# Editing a minibinder against ribosome-binding factor A

The target, ribosome-binding factor A: MEESKRQKQVGKLVMEELSDIFQREGYNVKDGGMISISKVTMTPDLLEARVYLSLFQIKEPSEFLKHIKEKGWEFRKMLGARLKNQLRRVPELHFFNDDTLDYVFKMEGLFKQINEERSARESQSGQSTEPANDTE

The starting binder: MKKKEIKKKIWELVVEAAIIIYRLLNDEKLVRFLLRKAKNGDPEDALKGIKEAKKIIKERAKKGKGNKIQARNAIQFLDLVEKKVKKLEKELKQ

The predicted pose of the binder on its target:
Amino acid sequence: MEESKRQKQVGKLVMEELSDIFQREGYNVKDGGMISISKVTMTPDLLEARVYLSLFQIKEPSEFLKHIKEKGWEFRKMLGARLKNQLRRVPELHFFNDDTLDYVFKMEGLFKQINEERSARESQSGQSTEPANDTE
Amino acid sequence: MKKKEIKKKIWELVVEAAIIIYRLLNDEKLVRFLLRKAKNGDPEDALKGIKEAKKIIKERAKKGKGNKIQARNAIQFLDLVEKKVKKLEKELKQ
């Protein structure tokens, strides 16, 4: 189901402010890995925000996500302080690991194309190439 | 023996990062550029690709194209990938 224009506006606002909160509080970096908010979706009543996290090189993603969820009230409090004058009510936050397959499928086509180019170049490089015209 | 394995690790690292960058920016051309620069696992080519990708992202953000927060996050991911590739480059040059 597609979000309304207002849901998209509020979702973008929440994502921007919460991303800045994550950076200022040091949650965007962990032990050689990195975390970012890739998307936020809103319920139609704008009372709940679904926050999707992209985790890079995080060894125990489920445990990290659990930690973020446990701090959810604190994140909501900080978000509220930033958005109090812009929203009638600050949404409740629900955090998820972003493992969306849509982008994996898009990457599949790119990988196949690039691997075919790579294989073709390696085969061509391994063959003797002559600059002479074949029609002669 | 280590040379081919290191090049494979560089490719896999860039692929992992590229998926995240695709989610953040939804920019197929940028992702394709990055993957092509890293496809042979050569650290110099991968690093050049990473630097150029960061430049493109910064320029688009200055022009107001796309989400500035996602651009910042993508650049931070690329900074981290760059560090990891440089570490692998040192292993390759021994």

Every structure and effect described here came from a computed prediction of the interface, and none was measured.

## Round 1: Gln76 to Met

Introduced into the binder, Gln76 to Met gave a predicted affinity that was about the same. On helix 4, the glutamine had only grazed target Gln23, Asn28 and Met34, whereas methionine settled against Met34. Losses elsewhere, including binder Arg72's salt bridge to target Asp20, may have offset this. The starting design remained the incumbent.

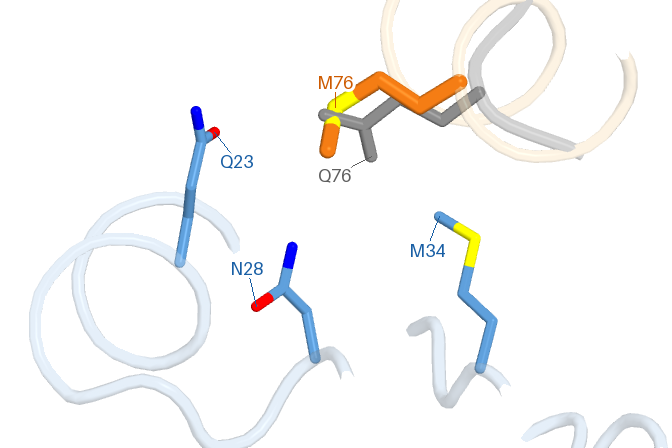
Gln76 to Met, with the old side chain gray, the new one orange, and target Gln23, Asn28 and Met34 blue. In every panel, a dashed line is a polar contact in that particular model; only those that persist from model to model count as bonds in the text.

## Round 2: Arg36 to Phe

Arg36 to Phe probably left binding about as tight, according to the prediction. This helix 2 site lost its salt bridge to target Glu117 and most of its contact with Ile114, suggesting that neither was essential. The edit was not kept.

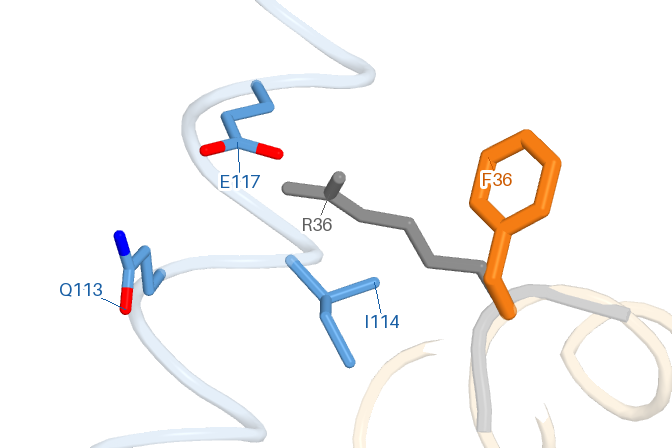
Arg36 to Phe beside target Gln113, Ile114 and Glu117.

## Round 3: Ile20 to Val and Asn67 to Glu

Once the binder acquired Ile20 to Val and Asn67 to Glu, the complex was predicted to be more stable. The smaller valine on helix 1 still lay against target Phe56, while loop residue 67 went from glancing contacts to no steady ones. New hydrogen bonds, from binder Tyr22 to target Lys106 and binder Arg23 to target Ser54, may have helped. Neither edit could be credited alone, and both entered the incumbent.

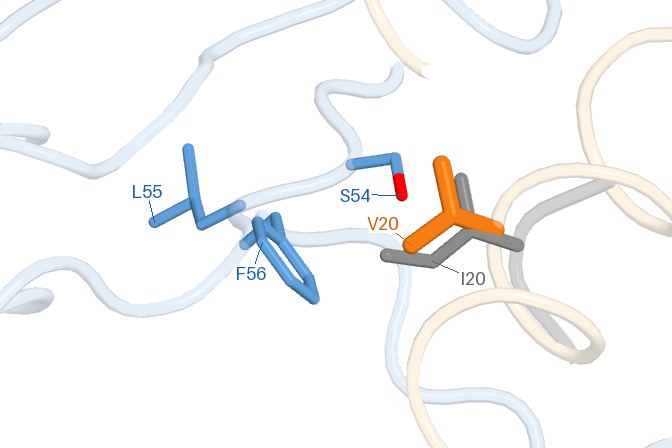
Ile20 to Val beside target Ser54, Leu55 and Phe56.

## Round 4: Glu16 to Tyr

Placed in the binder, Glu16 to Tyr severely compromised predicted affinity. The helix 1 glutamate had rested against target Phe56 and Gln57, hydrogen bonding to the latter. With tyrosine, the binder could not be placed reliably, perhaps because a bulky ring could not reproduce that polar fit. The incumbent stood.

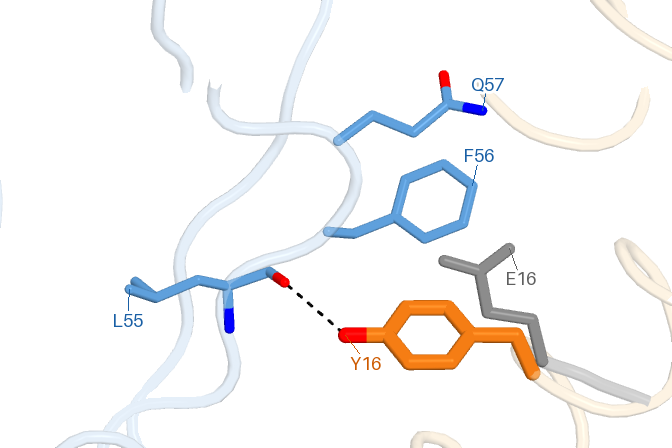
Binder Glu16 to Tyr beside target Leu55, Phe56 and Gln57.

## Round 5: Glu16 to Phe, Val20 to Ala and Arg23 to Lys

Together, Glu16 to Phe, Val20 to Ala and Arg23 to Lys were expected to leave the binder holding less tightly. The original helix 1 residues had engaged a target patch including Ser54, Phe56, Gln57 and Asp98. No dependable arrangement emerged for the variant, so the loss could not be apportioned. All were discarded.

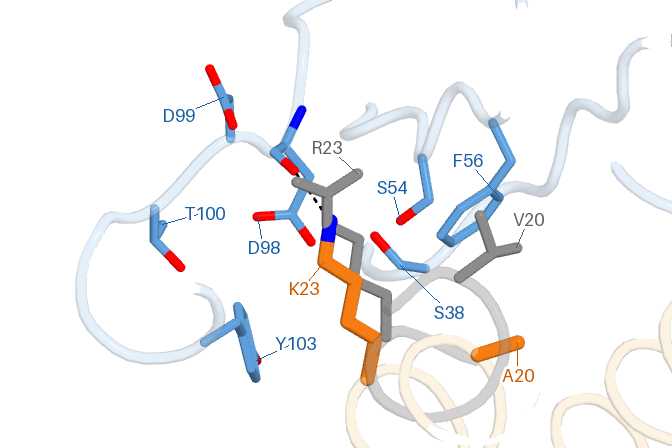
Arg23 to Lys and Val20 to Ala near target Ser54, Phe56 and Asp98.

## Round 6: Glu16 to Ser and Lys84 to Asn

With Glu16 to Ser and Lys84 to Asn in the binder, the modelled complex was far less stable, and its geometry uncertain. Both original residues had hydrogen bonded to target Gln57, and Lys84, on helix 4, also to the backbone of target Gly32. The shorter replacements may have lacked the reach, and neither was kept.

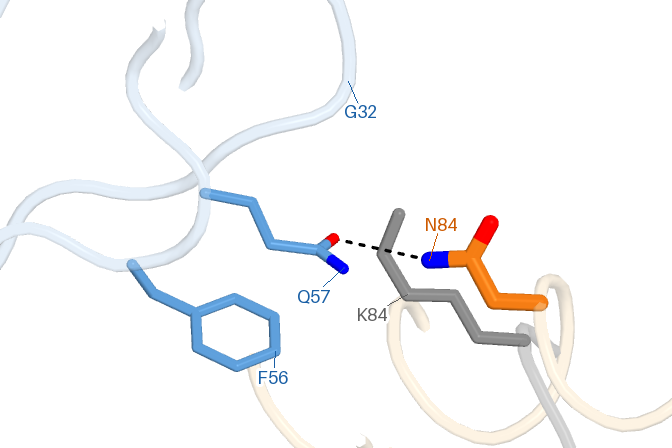
Lys84 to Asn beside target Gly32, Phe56 and Gln57.

## Round 7: Lys39 to Tyr

Introduced on helix 2, Lys39 to Tyr roughly conserved predicted affinity. Lysine had skimmed target Ile114 and Arg118, and tyrosine leaned on Arg118, a common partner for aromatic rings. Binder Tyr22 meanwhile lost its hydrogen bond to target Lys106, possibly cancelling any gain. The incumbent was unchanged.

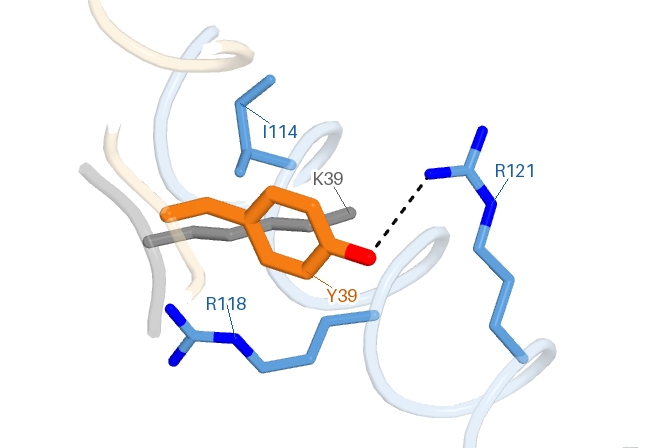
Lys39 to Tyr beside target Ile114, Arg118 and Arg121.

## Round 8: Asn73 to Thr

Asn73 to Thr was predicted to leave the binder attached about as tightly. On helix 4, faint contacts with target Ser19, Gln23 and Met34 gave way to a hydrogen bond with Gln23. Binder Tyr22 again lost its bond to target Lys106, in what looked like an even trade. The edit was dropped.

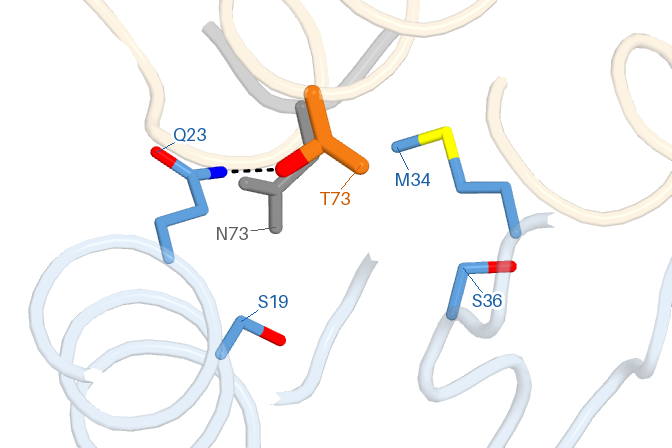
Asn73 to Thr among target Ser19, Gln23, Met34 and Ser36.

## Round 9: Lys8 to Asp, Val81 to Ile and Lys84 to Met

When the binder took on Lys8 to Asp, Val81 to Ile and Lys84 to Met, the computed stability of the complex hardly moved. Asp8, at a previously unengaged helix 1 site, formed a salt bridge with target Arg118, and Ile81 pressed more closely on target Phe56. Met84 retained lysine's packing against target Phe56 and Gln57 but not its hydrogen bonds. Gains and losses may have balanced, and the incumbent stayed.

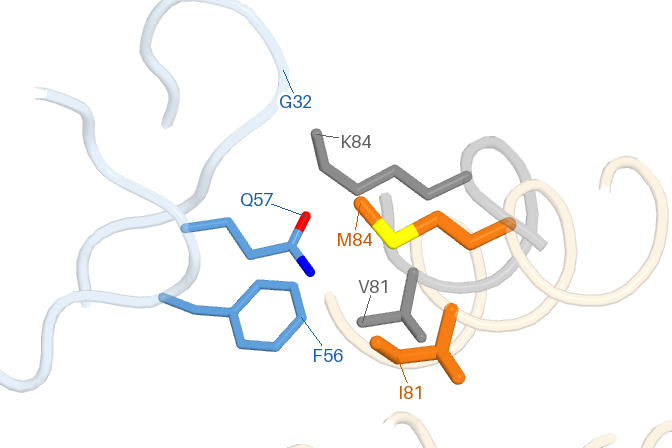
Lys84 to Met and Val81 to Ile beside target Gly32, Phe56 and Gln57.

## Round 10: Glu16 to Thr

Made alone in the binder, Glu16 to Thr gave a much lower predicted affinity and was rejected. Glutamate's contacts with target Phe56 and Gln57 gave way to an unresolved binding mode. Threonine is polar but short and uncharged, which suggested that glutamate's length or charge mattered.

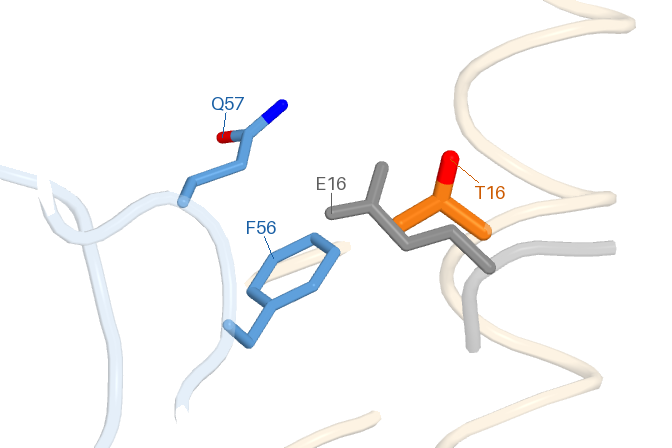
Binder Glu16 to Thr beside target Phe56 and Gln57.

## Round 11: Ala17 to Asp and Val81 to Ile

Ala17 to Asp with Val81 to Ile probably loosened binding, as modelled. Both positions lost their light touch on target Phe56, and binder Glu16 stopped packing against that ring. A new charge on helix 1 near a nonpolar surface was a plausible cause, although the aspartate was never tested alone. Neither edit was carried forward.

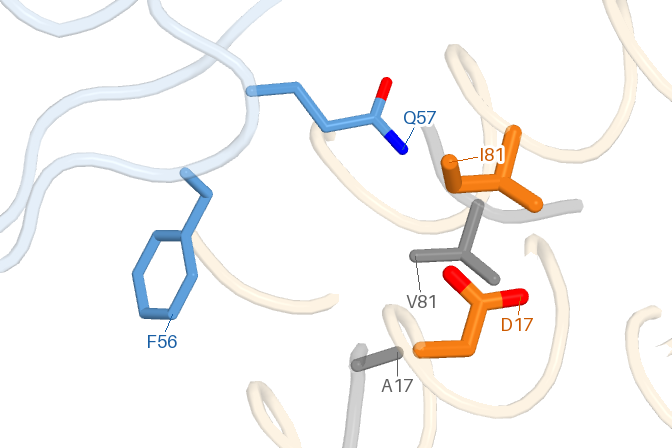
Val81 to Ile and Ala17 to Asp near target Phe56 and Gln57.

## Round 12: Lys84 to Glu

For a binder carrying Lys84 to Glu, the complex was expected to be far less stable, and no trustworthy placement was found. Lysine had hydrogen bonded to target Gln57 and the Gly32 backbone. A carboxylate cannot donate such bonds and might also repel binder Glu16, which shared target Gln57. The incumbent kept its lysine.

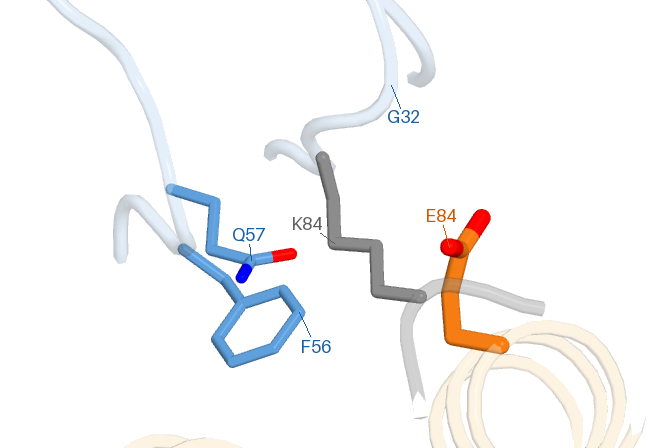
Lys84 to Glu beside target Gly32, Phe56 and Gln57.

## Round 13: Tyr22 to Trp

Introduced on helix 1, Tyr22 to Trp left predicted affinity essentially conserved. Tyrosine had lain against target Tyr103 and hydrogen bonded to Lys106, while tryptophan spread across Tyr103, Lys106, Met107 and Leu110. The broader packing may only have repaid the lost bond, and the edit was not adopted.

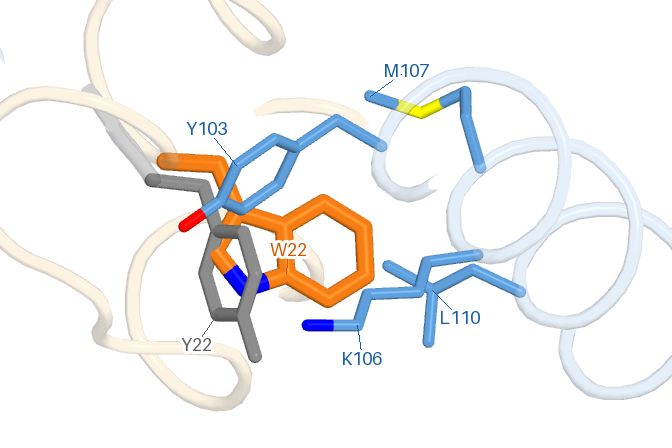
Tyr22 to Trp beside target Tyr103, Lys106, Met107 and Leu110.

## Round 14: Ile69 to Val

Ile69 to Val was predicted to leave the binder gripping the target more tightly. On helix 4, isoleucine had met the target's Glu16, whereas valine also met its Met15. Trimming the side chain may have let it seat better against this target helix. The variant became the incumbent.

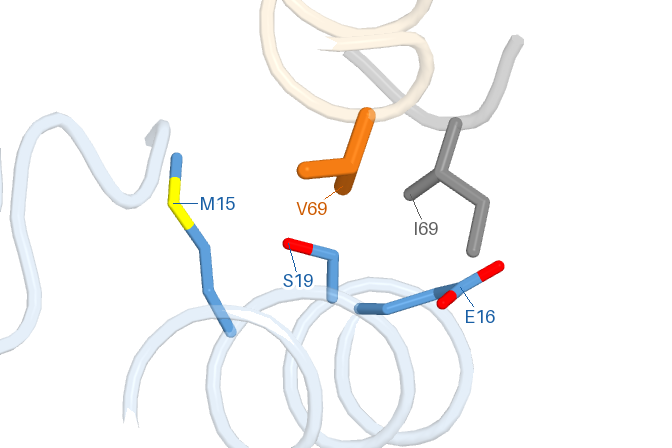
Ile69 to Val beside target Met15, Glu16 and Ser19.

## Round 15: Glu16 to Leu and Lys39 to Pro

After the binder acquired Glu16 to Leu and Lys39 to Pro, the predicted complex was much less stable and had no reliable geometry. Leucine could not supply glutamate's hydrogen bond to target Gln57, and proline may have distorted helix 2 where lysine had met target Ile114 and Arg118. Either could have contributed, and both were discarded.

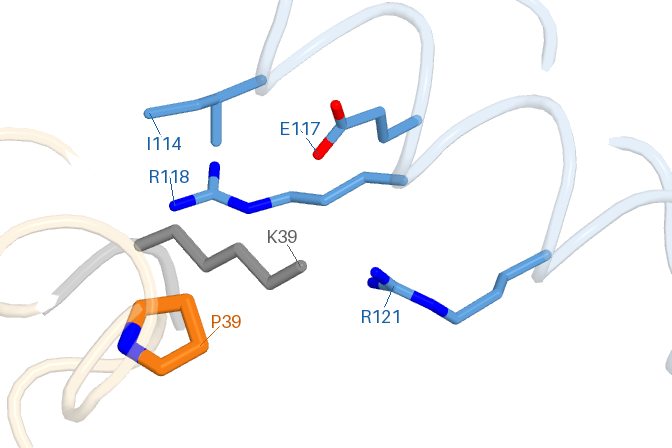
Lys39 to Pro near target Ile114, Glu117, Arg118 and Arg121.

## Round 16: Leu24 to Asn

Placed in helix 1, Leu24 to Asn sharply reduced computed affinity. Leucine had covered Ser36 and Ser38 on a target strand, but asparagine scarcely reached Ser36, and binder Val20 and Lys84 lost their packing on target Phe56. Despite the polar serines, the site seemed to need leucine's nonpolar shape. The incumbent stood.

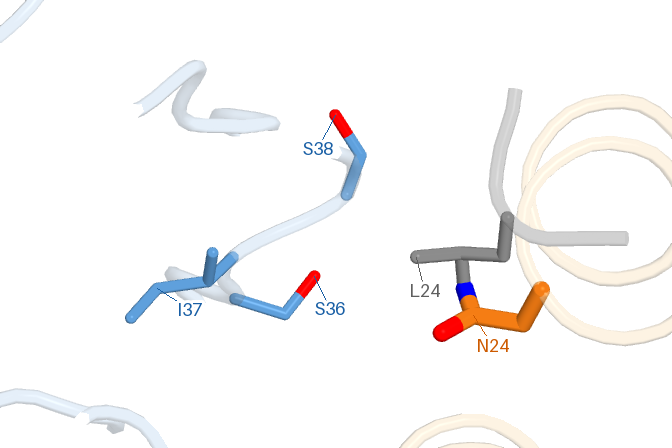
Leu24 to Asn beside target Ser36, Ile37 and Ser38.

## Round 17: Arg23 to Gln

By prediction, Arg23 to Gln probably tightened binding. Glutamine preserved this helix 1 site's contact with target Tyr103 and its hydrogen bond to the Asp98 backbone. It also packed against and hydrogen bonded to target Ser54, which arginine no longer did. The shorter, neutral amide apparently fitted better, and it joined the incumbent.

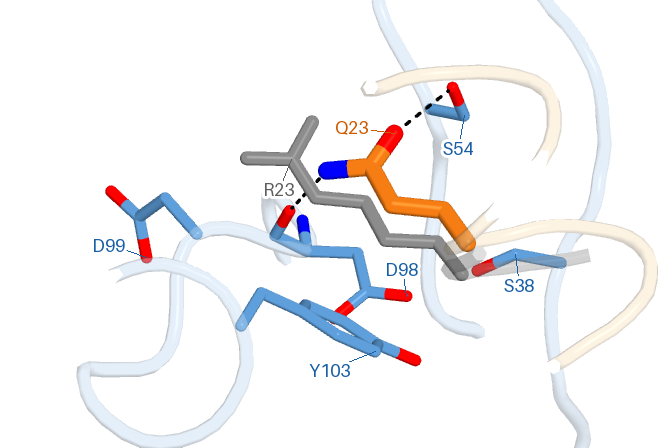
Binder Arg23 to Gln among target Ser54, Asp98 and Tyr103.

## Round 18: Lys39 to Arg, Gln70 to His and Phe77 to Leu

With Lys39 to Arg, Gln70 to His and Phe77 to Leu, the binder formed a complex predicted to be more stable. Arg39 traded packing on target Arg118 for a backbone hydrogen bond, still near the like-charged target Arg121. On helix 4, His70 stayed against target Met15 and added hydrogen bonds to the backbone of Ile37 and Ser38, while Leu77 kept the contacts with target Met34 and Phe56. Anchoring to the strand may have helped, but no edit was isolated. All entered the incumbent.

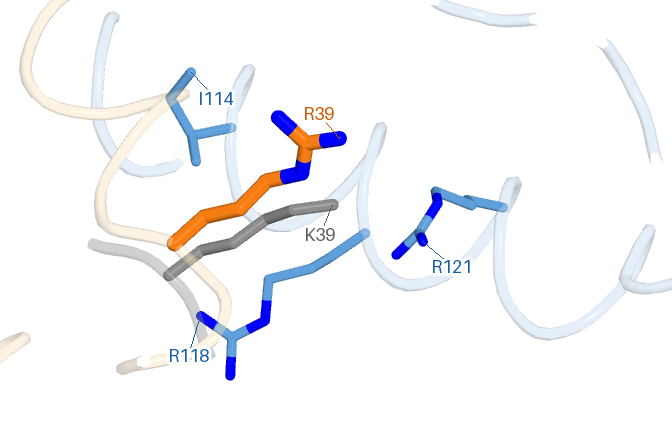
Lys39 to Arg beside target Ile114, Arg118 and Arg121.

## Round 19: Leu24 to Met and Glu67 to Val

Introduced together, Leu24 to Met and Glu67 to Val compromised predicted affinity. Methionine only brushed target Ser36 and Ser38, where leucine had sat closely. Valine kept contact with target Met15 and removed a like charge near target Glu16, but forfeited the salt bridge to target Lys12. Either loss could explain the result, and neither edit was kept.

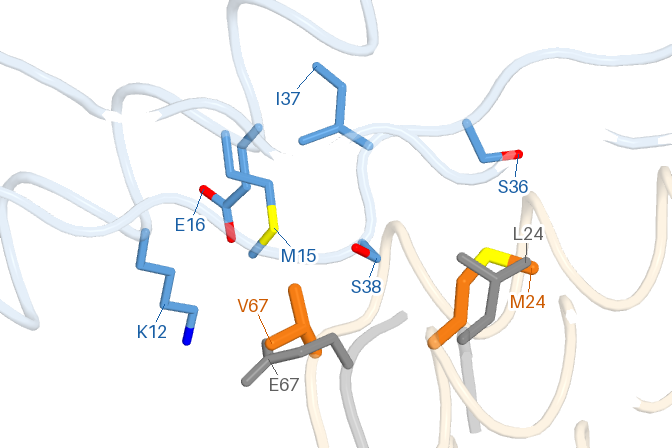
Glu67 to Val and Leu24 to Met near target Lys12, Met15, Glu16, Ser36 and Ser38.

## The final design and what the target favored

The best design was the incumbent from round 18: MKKKEIKKKIWELVVEAAIVIYQLLNDEKLVRFLLRKARNGDPEDALKGIKEAKKIIKERAKKGKGEKVHARNAIQLLDLVEKKVKKLEKELKQ

It carried Ile20 to Val, Arg23 to Gln, Lys39 to Arg, Asn67 to Glu, Ile69 to Val, Gln70 to His and Phe77 to Leu. Its interface was confidently modelled, and its predicted binding was far better than at the start.

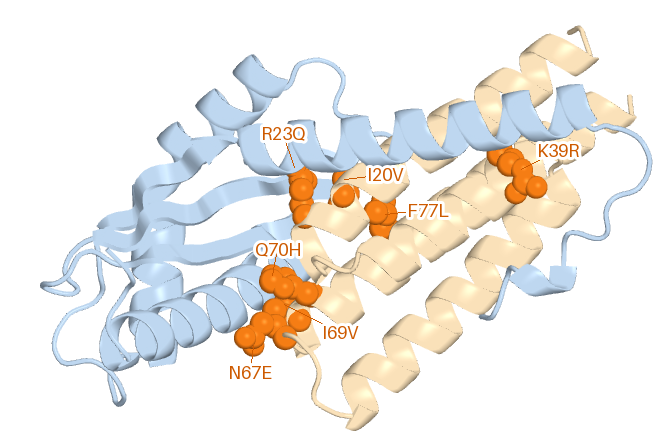
The final complex, with the target pale blue, the binder pale orange and the changed side chains as orange spheres.

The predictions favored aliphatic side chains around target Phe56, supplied by binder Leu13, Val20, Leu77, Leu80 and Val81, with the long, charged Glu16 and Lys84 hydrogen bonding to target Gln57. They also favored leucine at binder position 24 over target Ser36 and Ser38, glutamine at 23 between target Ser54 and Asp98, and a compact valine at 69. Binder His70 and Glu67 offered backbone hydrogen bonds and a salt bridge, respectively, although each arrived alongside other edits.

Binder Val15, Ile19, Val31 and Leu35 covered the nonpolar target helix face from Met107 to Ile114, but were never varied. Aromatic replacements nearby, at binder positions 22, 36 and 39, brought no clear predicted gain. The predictions argued most strongly against replacing binder Glu16, reversing the charge at 84, or putting a small polar residue at 24.